# Mutating a nanobody against Immunity protein 22

The surface that this nanobody covered on Immunity protein 22, from Eubacteriales, was a face of β-strands bearing aromatic and aliphatic side chains, bordered by polar and charged residues. All structures and binding effects described here were predicted by computation, and none was measured.

Target sequence: MKSKREPKMSFWMTLYGKNIDLSGIEELLHIQLDNNSIRVPDNLPENSDGPVFYEEIEWLLNLAEENEKELIRLGVDFSDSQIWMIYYYDKQCNMEYDPDLMGRMGKLGLKLCVSCQEI

Starting nanobody sequence: QVQLVESGGGLVQAGGSLRLSCAASGFTFNNRDVYWYRQAPGKEREWVAAILIVDGKPRYADSVKGRFTISRDNAKNTVYLQMNSLKPEDTAVYYCNVLDFSGRGPAENYWGQGTQVTVSA

The predicted pose of the binder on its target:
């Protein structure tokens, strides 16, 4: 979704947990959080063979899986956390999810929250 | 307690201008989707303008592009809709709407009570 199309998609992971250390998470991941959320960069490389949403969800899952133990130590509860997908569409909102990515979300306990907005 | 209050509506002749305001209390506009909708009598509510969380940039329905401008003043916690070159078909109740993704679970959806805009020929 990094083309010239007017409708856009946006993805982020919102981190929840008891006594969560947001500054520690920023240091661990070398990113700046948007409050308690990890936003997907706009310039991800395209996966020519994957579904439209594959790269964005995969990026979030790779980051979470690679840092799972440290994120938990910093207070993240993945079962209380969620991935948001926002889809701004014109007339029709078609979506397709890769089974392996869905399985990886399930293994971590992450919810996928979807908002579709016609604009 | 979240509240959105629209103001600035009124009666104006075609070709005129109005500036609508939407003041928020109980939350801030940053990191939310903010919309202006309108509903004319006997018609479905329709989207007019937005500032989207995805990139913070304005979007407009084709029917108002070039005539309407949405803007946000975070210091005043207020969103504006500048409406220029008004036409009789712009006559409607205008609503401010916020879609809030910052909480757990489903997005929260907040609506103001609306402000009447009437454009006479």
């Amino acid at each position: 979704m990094k083309s010239k199309r007017e409708p856009k998609m946006s993805f982020w992971m919102t981190l929840y947990g008891k006594n969560i250390d947001l500054s520690g998470i920023e240091e661990l991941l070398h990113i700046q959080l948007d409050n308690n959320s990890i936003r997907v960069p706009d310039n991800l490389p395209e996966n020519s063979d994957g579904p439209v949403f594959y790269e964005e969800i995969e990026w979030l899952l790779n980051l979470a899986e690679e840092n799972e133990k440290e994120l938990i130590r910093l207070g993240v509860d993945f079962s209380d956390s969620q991935i948001w997908m926002i889809y701004y569409y014109d007339k029709q909102c078609n979506m397709e999810y890769d089974p392996d990515l869905m399985g990886r979300m399930g293994k971590l306990g992450l919810k996928l929250c979807v908002s579709c907005q016609e604009i | 307690q979240v509240q959105l209050v629209e103001s600035g509506g009124g009666l104006v002749q075609a070709g005129g201008s109005l500036r609508l305001s939407c003041a928020a209390s109980g939350f801030t506009f940053n990191n939310r989707d903010v919309y202006w909708y309108r509903q004319a009598p006997g018609k479905e509510r329709e989207w007019v303008a937005a500032i989207l969380i995805v990139d913070g940039k304005p979007r407009y329905a084709d029917s108002v592009k070039g005539r309407f401008t949405i803007s946000r003043d975070n210091a005043k916690n207020t969103v504006y809709l500048q409406m220029n070159s008004l036409k009789p078909e712009d006559t409607a109740v205008y609503y401010c709407n916020v879609l809030d993704f910052s909480g757990r679970g489903p997005a929260e959806n907040y609506w103001g009570q609306g402000t009447q805009v009437t454009v006479s020929a």

Residues are numbered sequentially along each chain, not by an antibody scheme. Every mutation was in the nanobody, and each round was compared with the parent sequence, the best design up to that point.

## Round 1: F101Y/G105E

The predicted effect of F101Y/G105E was negative, and no reliable pose emerged. In CDR3, F101 had rested against target W12, W84, I86 and S115, while G105 grazed target Q82 and W84. A hydroxyl or carboxylate may have been hard to accommodate beside these largely nonpolar groups.

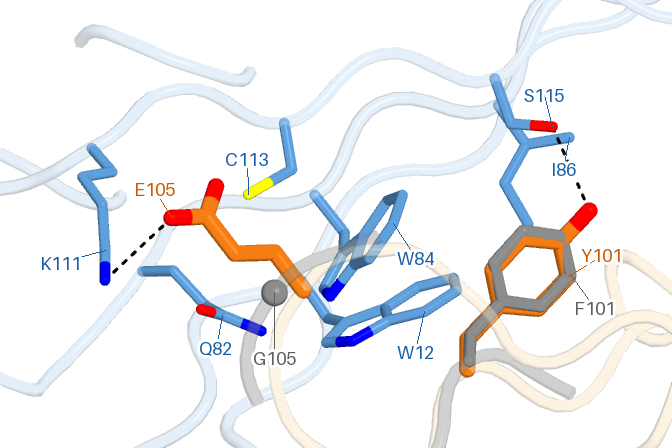
F101Y/G105E near target W12, Q82, W84 and I86, with old side chains gray, new ones orange and target residues blue. Throughout, dashed lines are the polar contacts of just the one model drawn; only those that persist from model to model count as bonds in the text.

## Round 2: N31G/I53F/R59Y

N31G/I53F/R59Y had a positive predicted effect and became the parent sequence. In CDR2, I53 had packed against target W12, and the larger F53 also reached R39 and I86. Y59 lay against target P7, replacing an arginine that sat near the like charge of target K8. G31 in CDR1 gave up only faint contacts. Broader packing and less repulsion probably helped, although neither was tested alone.

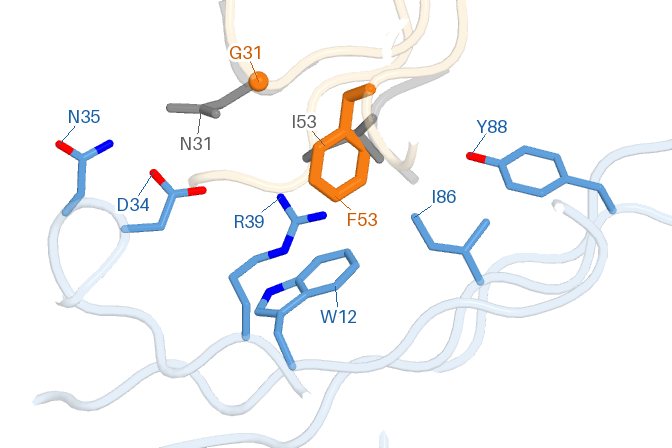
I53F and N31G with target W12, D34, N35, R39 and I86.

## Round 3: Y35N/F53L

For Y35N/F53L, the predicted effect was strongly negative, with no dependable pose. Leucine removed the ring that had met target W12, R39 and I86. Asparagine put a short polar group in CDR1 where Y35 had brushed target Y88 and Q117.

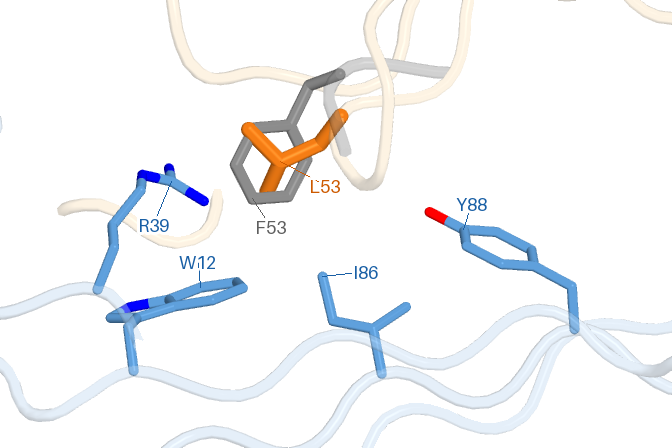
F53L beside target W12, R39, I86 and Y88.

## Round 4: L99G/F101Y/P106R

L99G/F101Y/P106R gave a negative predicted effect and an uncertain pose. Glycine removed the side chain that had packed against target Q117, and arginine replaced a rigid proline near target W84. F101Y had now appeared in two unfavorable variants, though never alone.

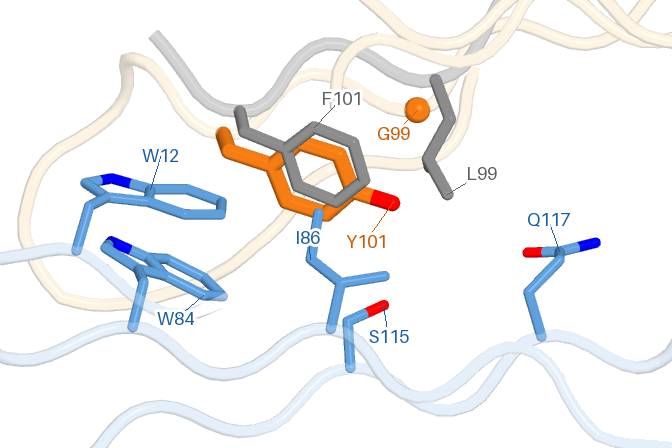
F101Y and L99G with target W12, W84, I86 and Q117.

## Round 5: F53Y/K57F/F101L

The predicted effect of F53Y/K57F/F101L was negative. Y53 kept target R39 but lost W12 and I86, while L101 kept target W12, W84 and I86 but lost S115. Position 57 made no lasting contact before or after. Nanobody V54, L99 and G103 also lost contacts, suggesting a general loosening.

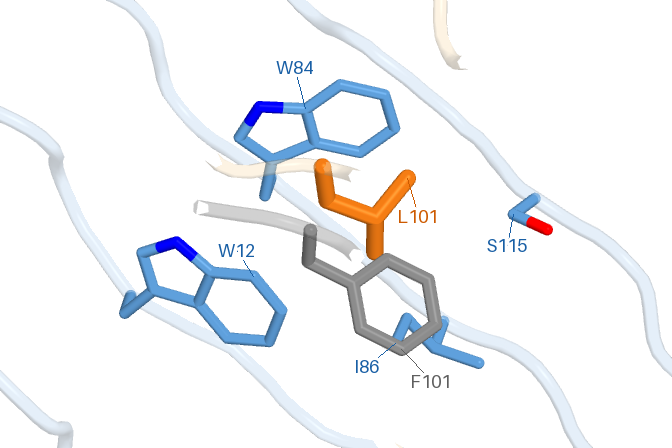
F101L against target W12, W84, I86 and S115.

## Round 6: F53I/V54G/Y59R

With F53I/V54G/Y59R, the predicted effect was strongly negative and the pose unresolved. Two mutations reversed changes from round 2, and the third removed the valine lying against target S10 and Y88. CDR2 was probably left with too little packing surface.

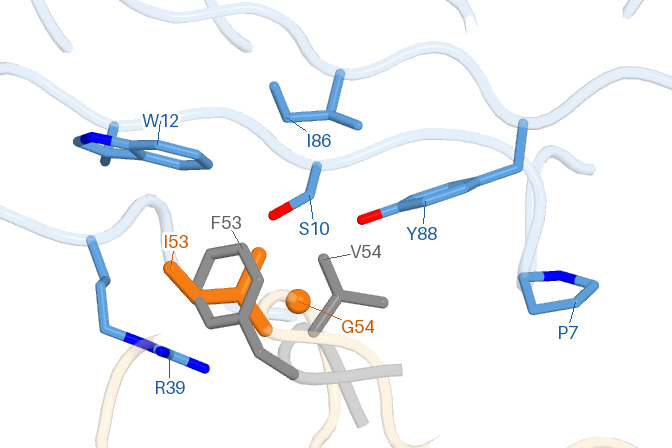
F53I and V54G near target S10, W12, R39 and Y88.

## Round 7: Y35V/A107M

Y35V/A107M had a negative predicted effect and yielded no trustworthy pose. Y35 had only skimmed target Y88 and Q117, as A107 had target W84. Such light contacts did not explain the result.

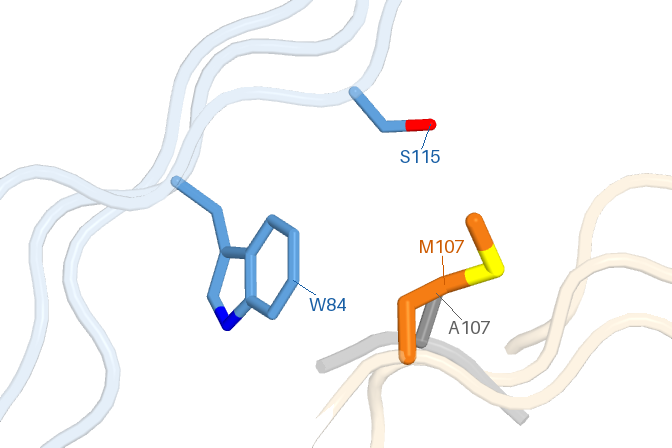
A107M beside target W84 and S115.

## Round 8: K57Q/G103L/G105L

A large negative effect was predicted for K57Q/G103L/G105L, which had no settled pose. K57 had lacked a stable partner, but the G103 backbone had hydrogen-bonded to target Q82, and G105 lay close by. Glycine permits backbone angles that leucine disfavors, so CDR3 may have changed shape.

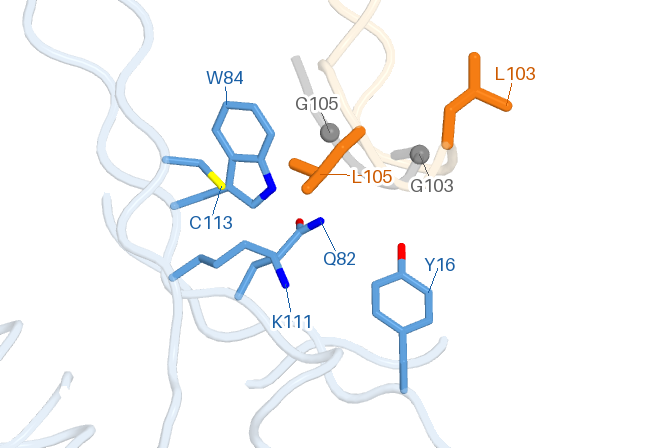
G105L and G103L near target Y16, Q82 and W84.

## Round 9: K57S/F101L/R104V

The predicted effect of K57S/F101L/R104V was strongly negative, leaving the pose in doubt. R104 had packed against target Y16 and formed a salt bridge with D80, which valine could not do. F101L had retained a pose in round 5, so the lost arginine was a plausible cause.

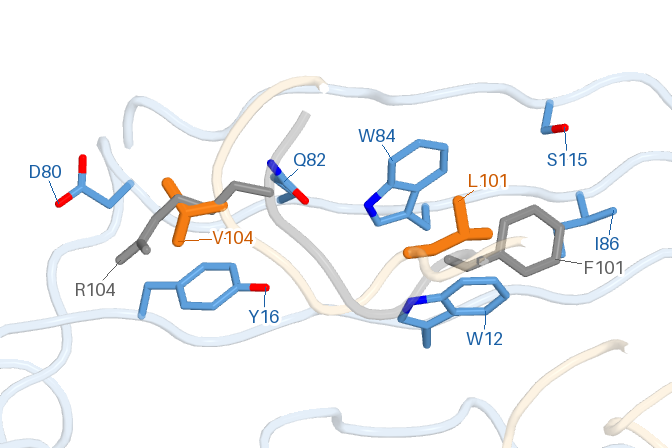
F101L and R104V with target W12, Y16, D80 and W84.

## Round 10: D33V/P106T

D33V/P106T produced a large negative predicted effect and no credible pose. In CDR1, D33 had hydrogen-bonded to target Y88, a bond the valine side chain could not make. Threonine may also have loosened CDR3 near target W84.

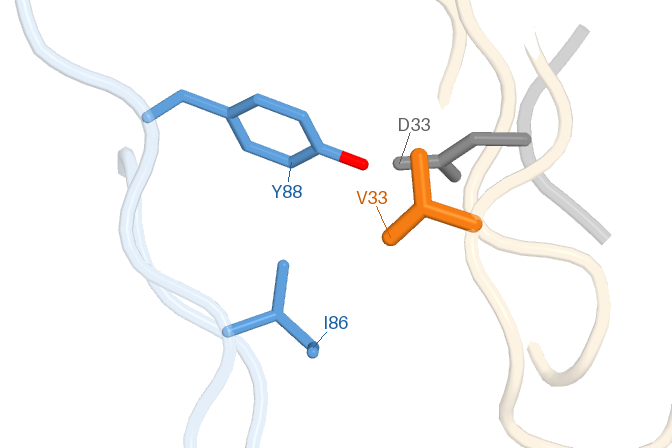
D33V beside target I86 and Y88.

## Round 11: F53V/Y59L

For F53V/Y59L, the predicted effect was strongly negative, and the nanobody could not be placed reliably. Both replacements were hydrophobic, but they probably lacked the reach and flat faces of the rings that had covered target W12, R39, I86 and P7.

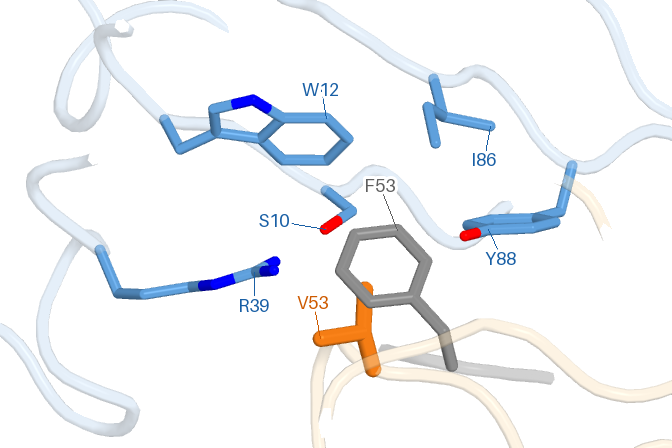
F53V among target W12, R39, I86 and Y88.

## Round 12: D33G/G105L

D33G/G105L also had a strongly negative predicted effect, without a clear pose. It removed the carboxylate that bonded to target Y88 and added bulk beside target Q82 and W84. Either change could have been responsible.

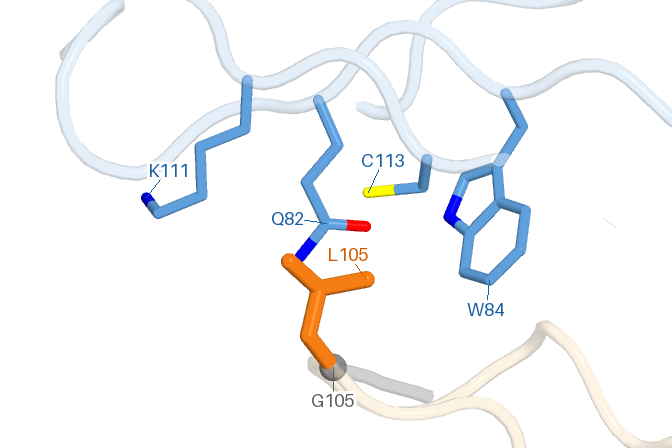
G105L near target Q82, W84, K111 and C113.

## Round 13: L52M/S102Y/G103P

The predicted effect of L52M/S102Y/G103P was large and negative, with an uncertain pose. L52 had nestled against target P7, Y88 and I119, and S102 had grazed target Y16. Proline, which is rigid and lacks an amide hydrogen, may have disrupted the backbone bond from position 103 to target Q82.

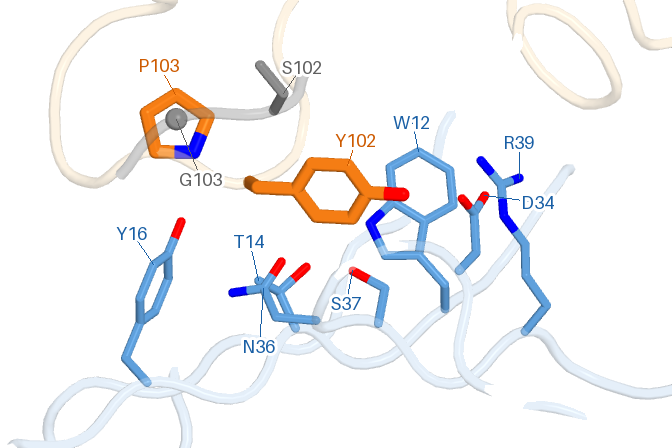
S102Y and G103P near target W12, T14, Y16 and D34.

## Round 14: L52K/K57G

L52K/K57G was strongly negative in its predicted effect and gave no reliable pose. Lysine brought a charge into the nonpolar contact with target P7, Y88 and I119. That seemed the likelier cause, since K57 had no persistent contact to lose.

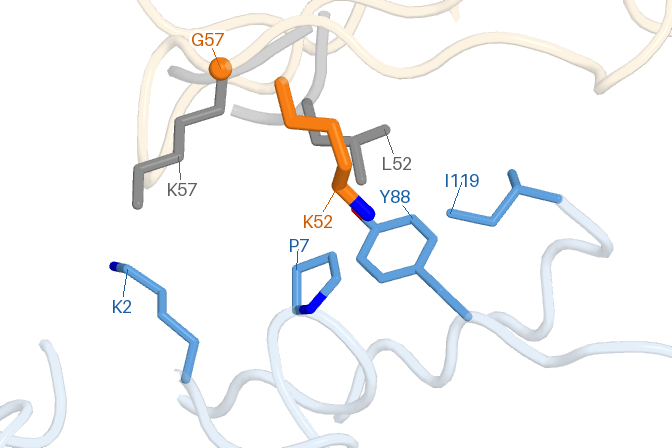
L52K and K57G, laid onto the parent's pose, with target K2, P7, Y88 and I119.

## Round 15: G103M/R104L

A strongly negative effect was predicted for G103M/R104L, and its pose was unresolved. Leucine could not pair with target D80, while methionine replaced the glycine whose backbone had reached target Q82.

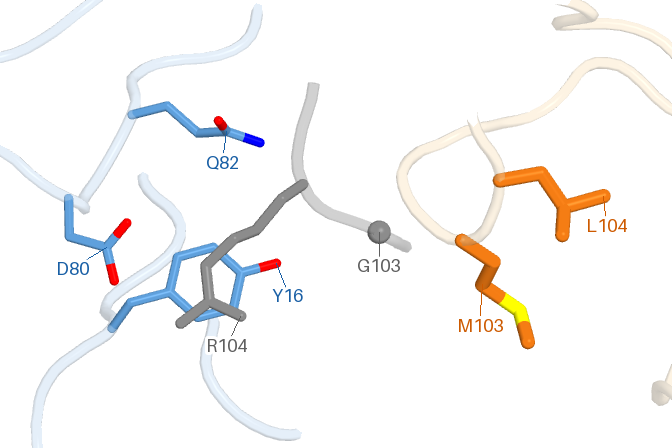
R104L and G103M, laid onto the parent's pose, with target Y16, D80 and Q82.

## Round 16: Y35H/G103M/R104A

Y35H/G103M/R104A likewise had a large negative predicted effect and no dependable pose. Alanine lacked both the charge for target D80 and the length to lie along Y16. The roles of G103M and of the smaller, polar ring near target Y88 could not be separated from this loss.

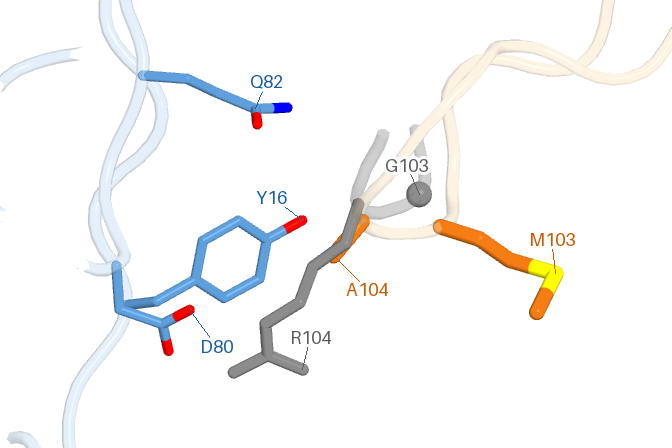
R104A and G103M, laid onto the parent's pose, with target Y16, D80 and Q82.

## Round 17: D33N/Y59R/G103D

With D33N/Y59R/G103D, the predicted effect was strongly negative and the pose doubtful. Asparagine neutralized the partner of target Y88, arginine replaced the ring on target P7, and aspartate replaced the glycine bonded to target Q82. Any of these could have contributed.

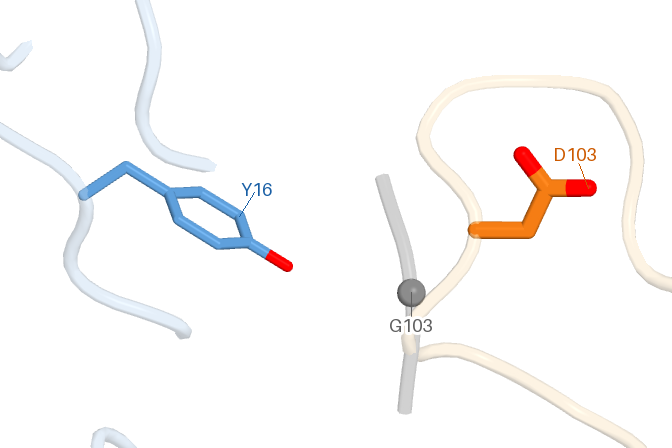
G103D beside target Y16.

## Round 18: Y35L/K57R

The predicted effect of Y35L/K57R was positive, and it became the parent sequence. L35 packed against target Y88, which tyrosine had only brushed, and R57 formed a salt bridge with target D42.

The pose shifted as well. Framework Y37 gained hydrogen bonds to target Q117 and the E118 backbone, and framework W47 reached target P7. In exchange, F53, V54 and L99 lost their packing against target I86, Y88 and Q117, respectively. Leucine may have had a shape that allowed this reseating, unlike the asparagine, valine and histidine tried earlier, but every one of those substitutions came with other mutations.

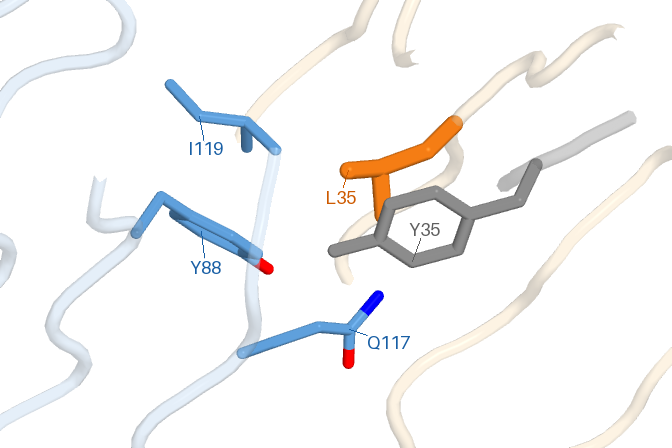
Y35L with target Y88, Q117 and I119.

## Round 19: N30D/S102T

N30D/S102T had a positive predicted effect and was carried forward. Position 30 made no lasting target contact in either form. The S102 backbone had hydrogen-bonded to target Y16 in the parent sequence, whereas T102 only grazed it. The contacts therefore did not explain the gain.

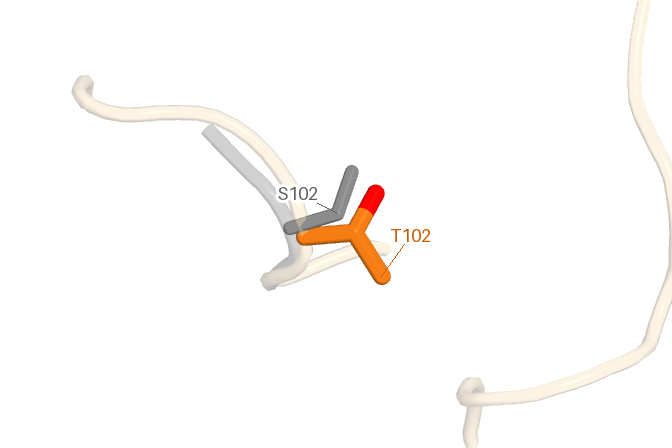
S102T, with no target residue close enough to be drawn.

## The final design

The best design combined N30D/N31G/Y35L/I53F/K57R/R59Y/S102T. Its predicted effect relative to the start was strongly positive, and its interface was modelled with confidence.

Final nanobody sequence: QVQLVESGGGLVQAGGSLRLSCAASGFTFDGRDVLWYRQAPGKEREWVAAILFVDGRPYYADSVKGRFTISRDNAKNTVYLQMNSLKPEDTAVYYCNVLDFTGRGPAENYWGQGTQVTVSA

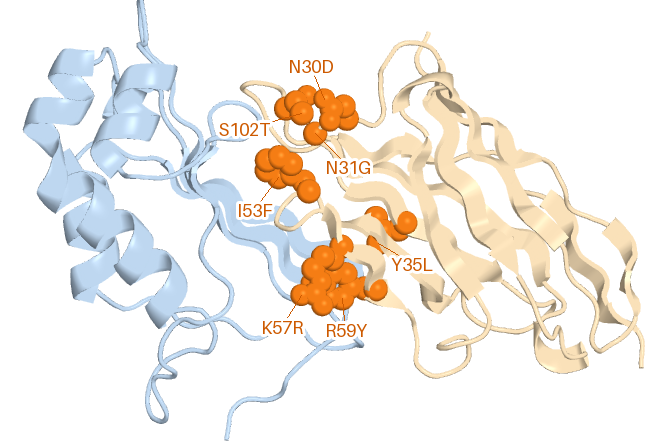
The final complex, with the target pale blue, the nanobody pale orange and side chains that differ from the start as orange spheres.

## What the predictions favor on this target

The predictions favored hydrophobic side chains over the strands: phenylalanine at nanobody position 101 against target W12, W84 and I86, phenylalanine at 53 against target W12, and leucine at 35 and 99 against target Y88. Nanobody W47, L52 and Y59 covered target P7, and V54 met target S10 and R39.

Around this core, the favored design supplied matched polar partners. Nanobody D33 bonded to target Y88, and Y37, N97 and N109 to target Q117. Salt bridges joined nanobody R104, D55 and K65 to target D80, K8 and E6, respectively. The bridge from R57 was absent from the final interface, so its importance remained uncertain.

The predictions disfavored variants that replaced F53, F101, D33 or R104, put side chains on G103 or G105, charged position 52, or returned arginine to position 59 near target K8. Because mutations were always made together, these preferences are inferences from combinations.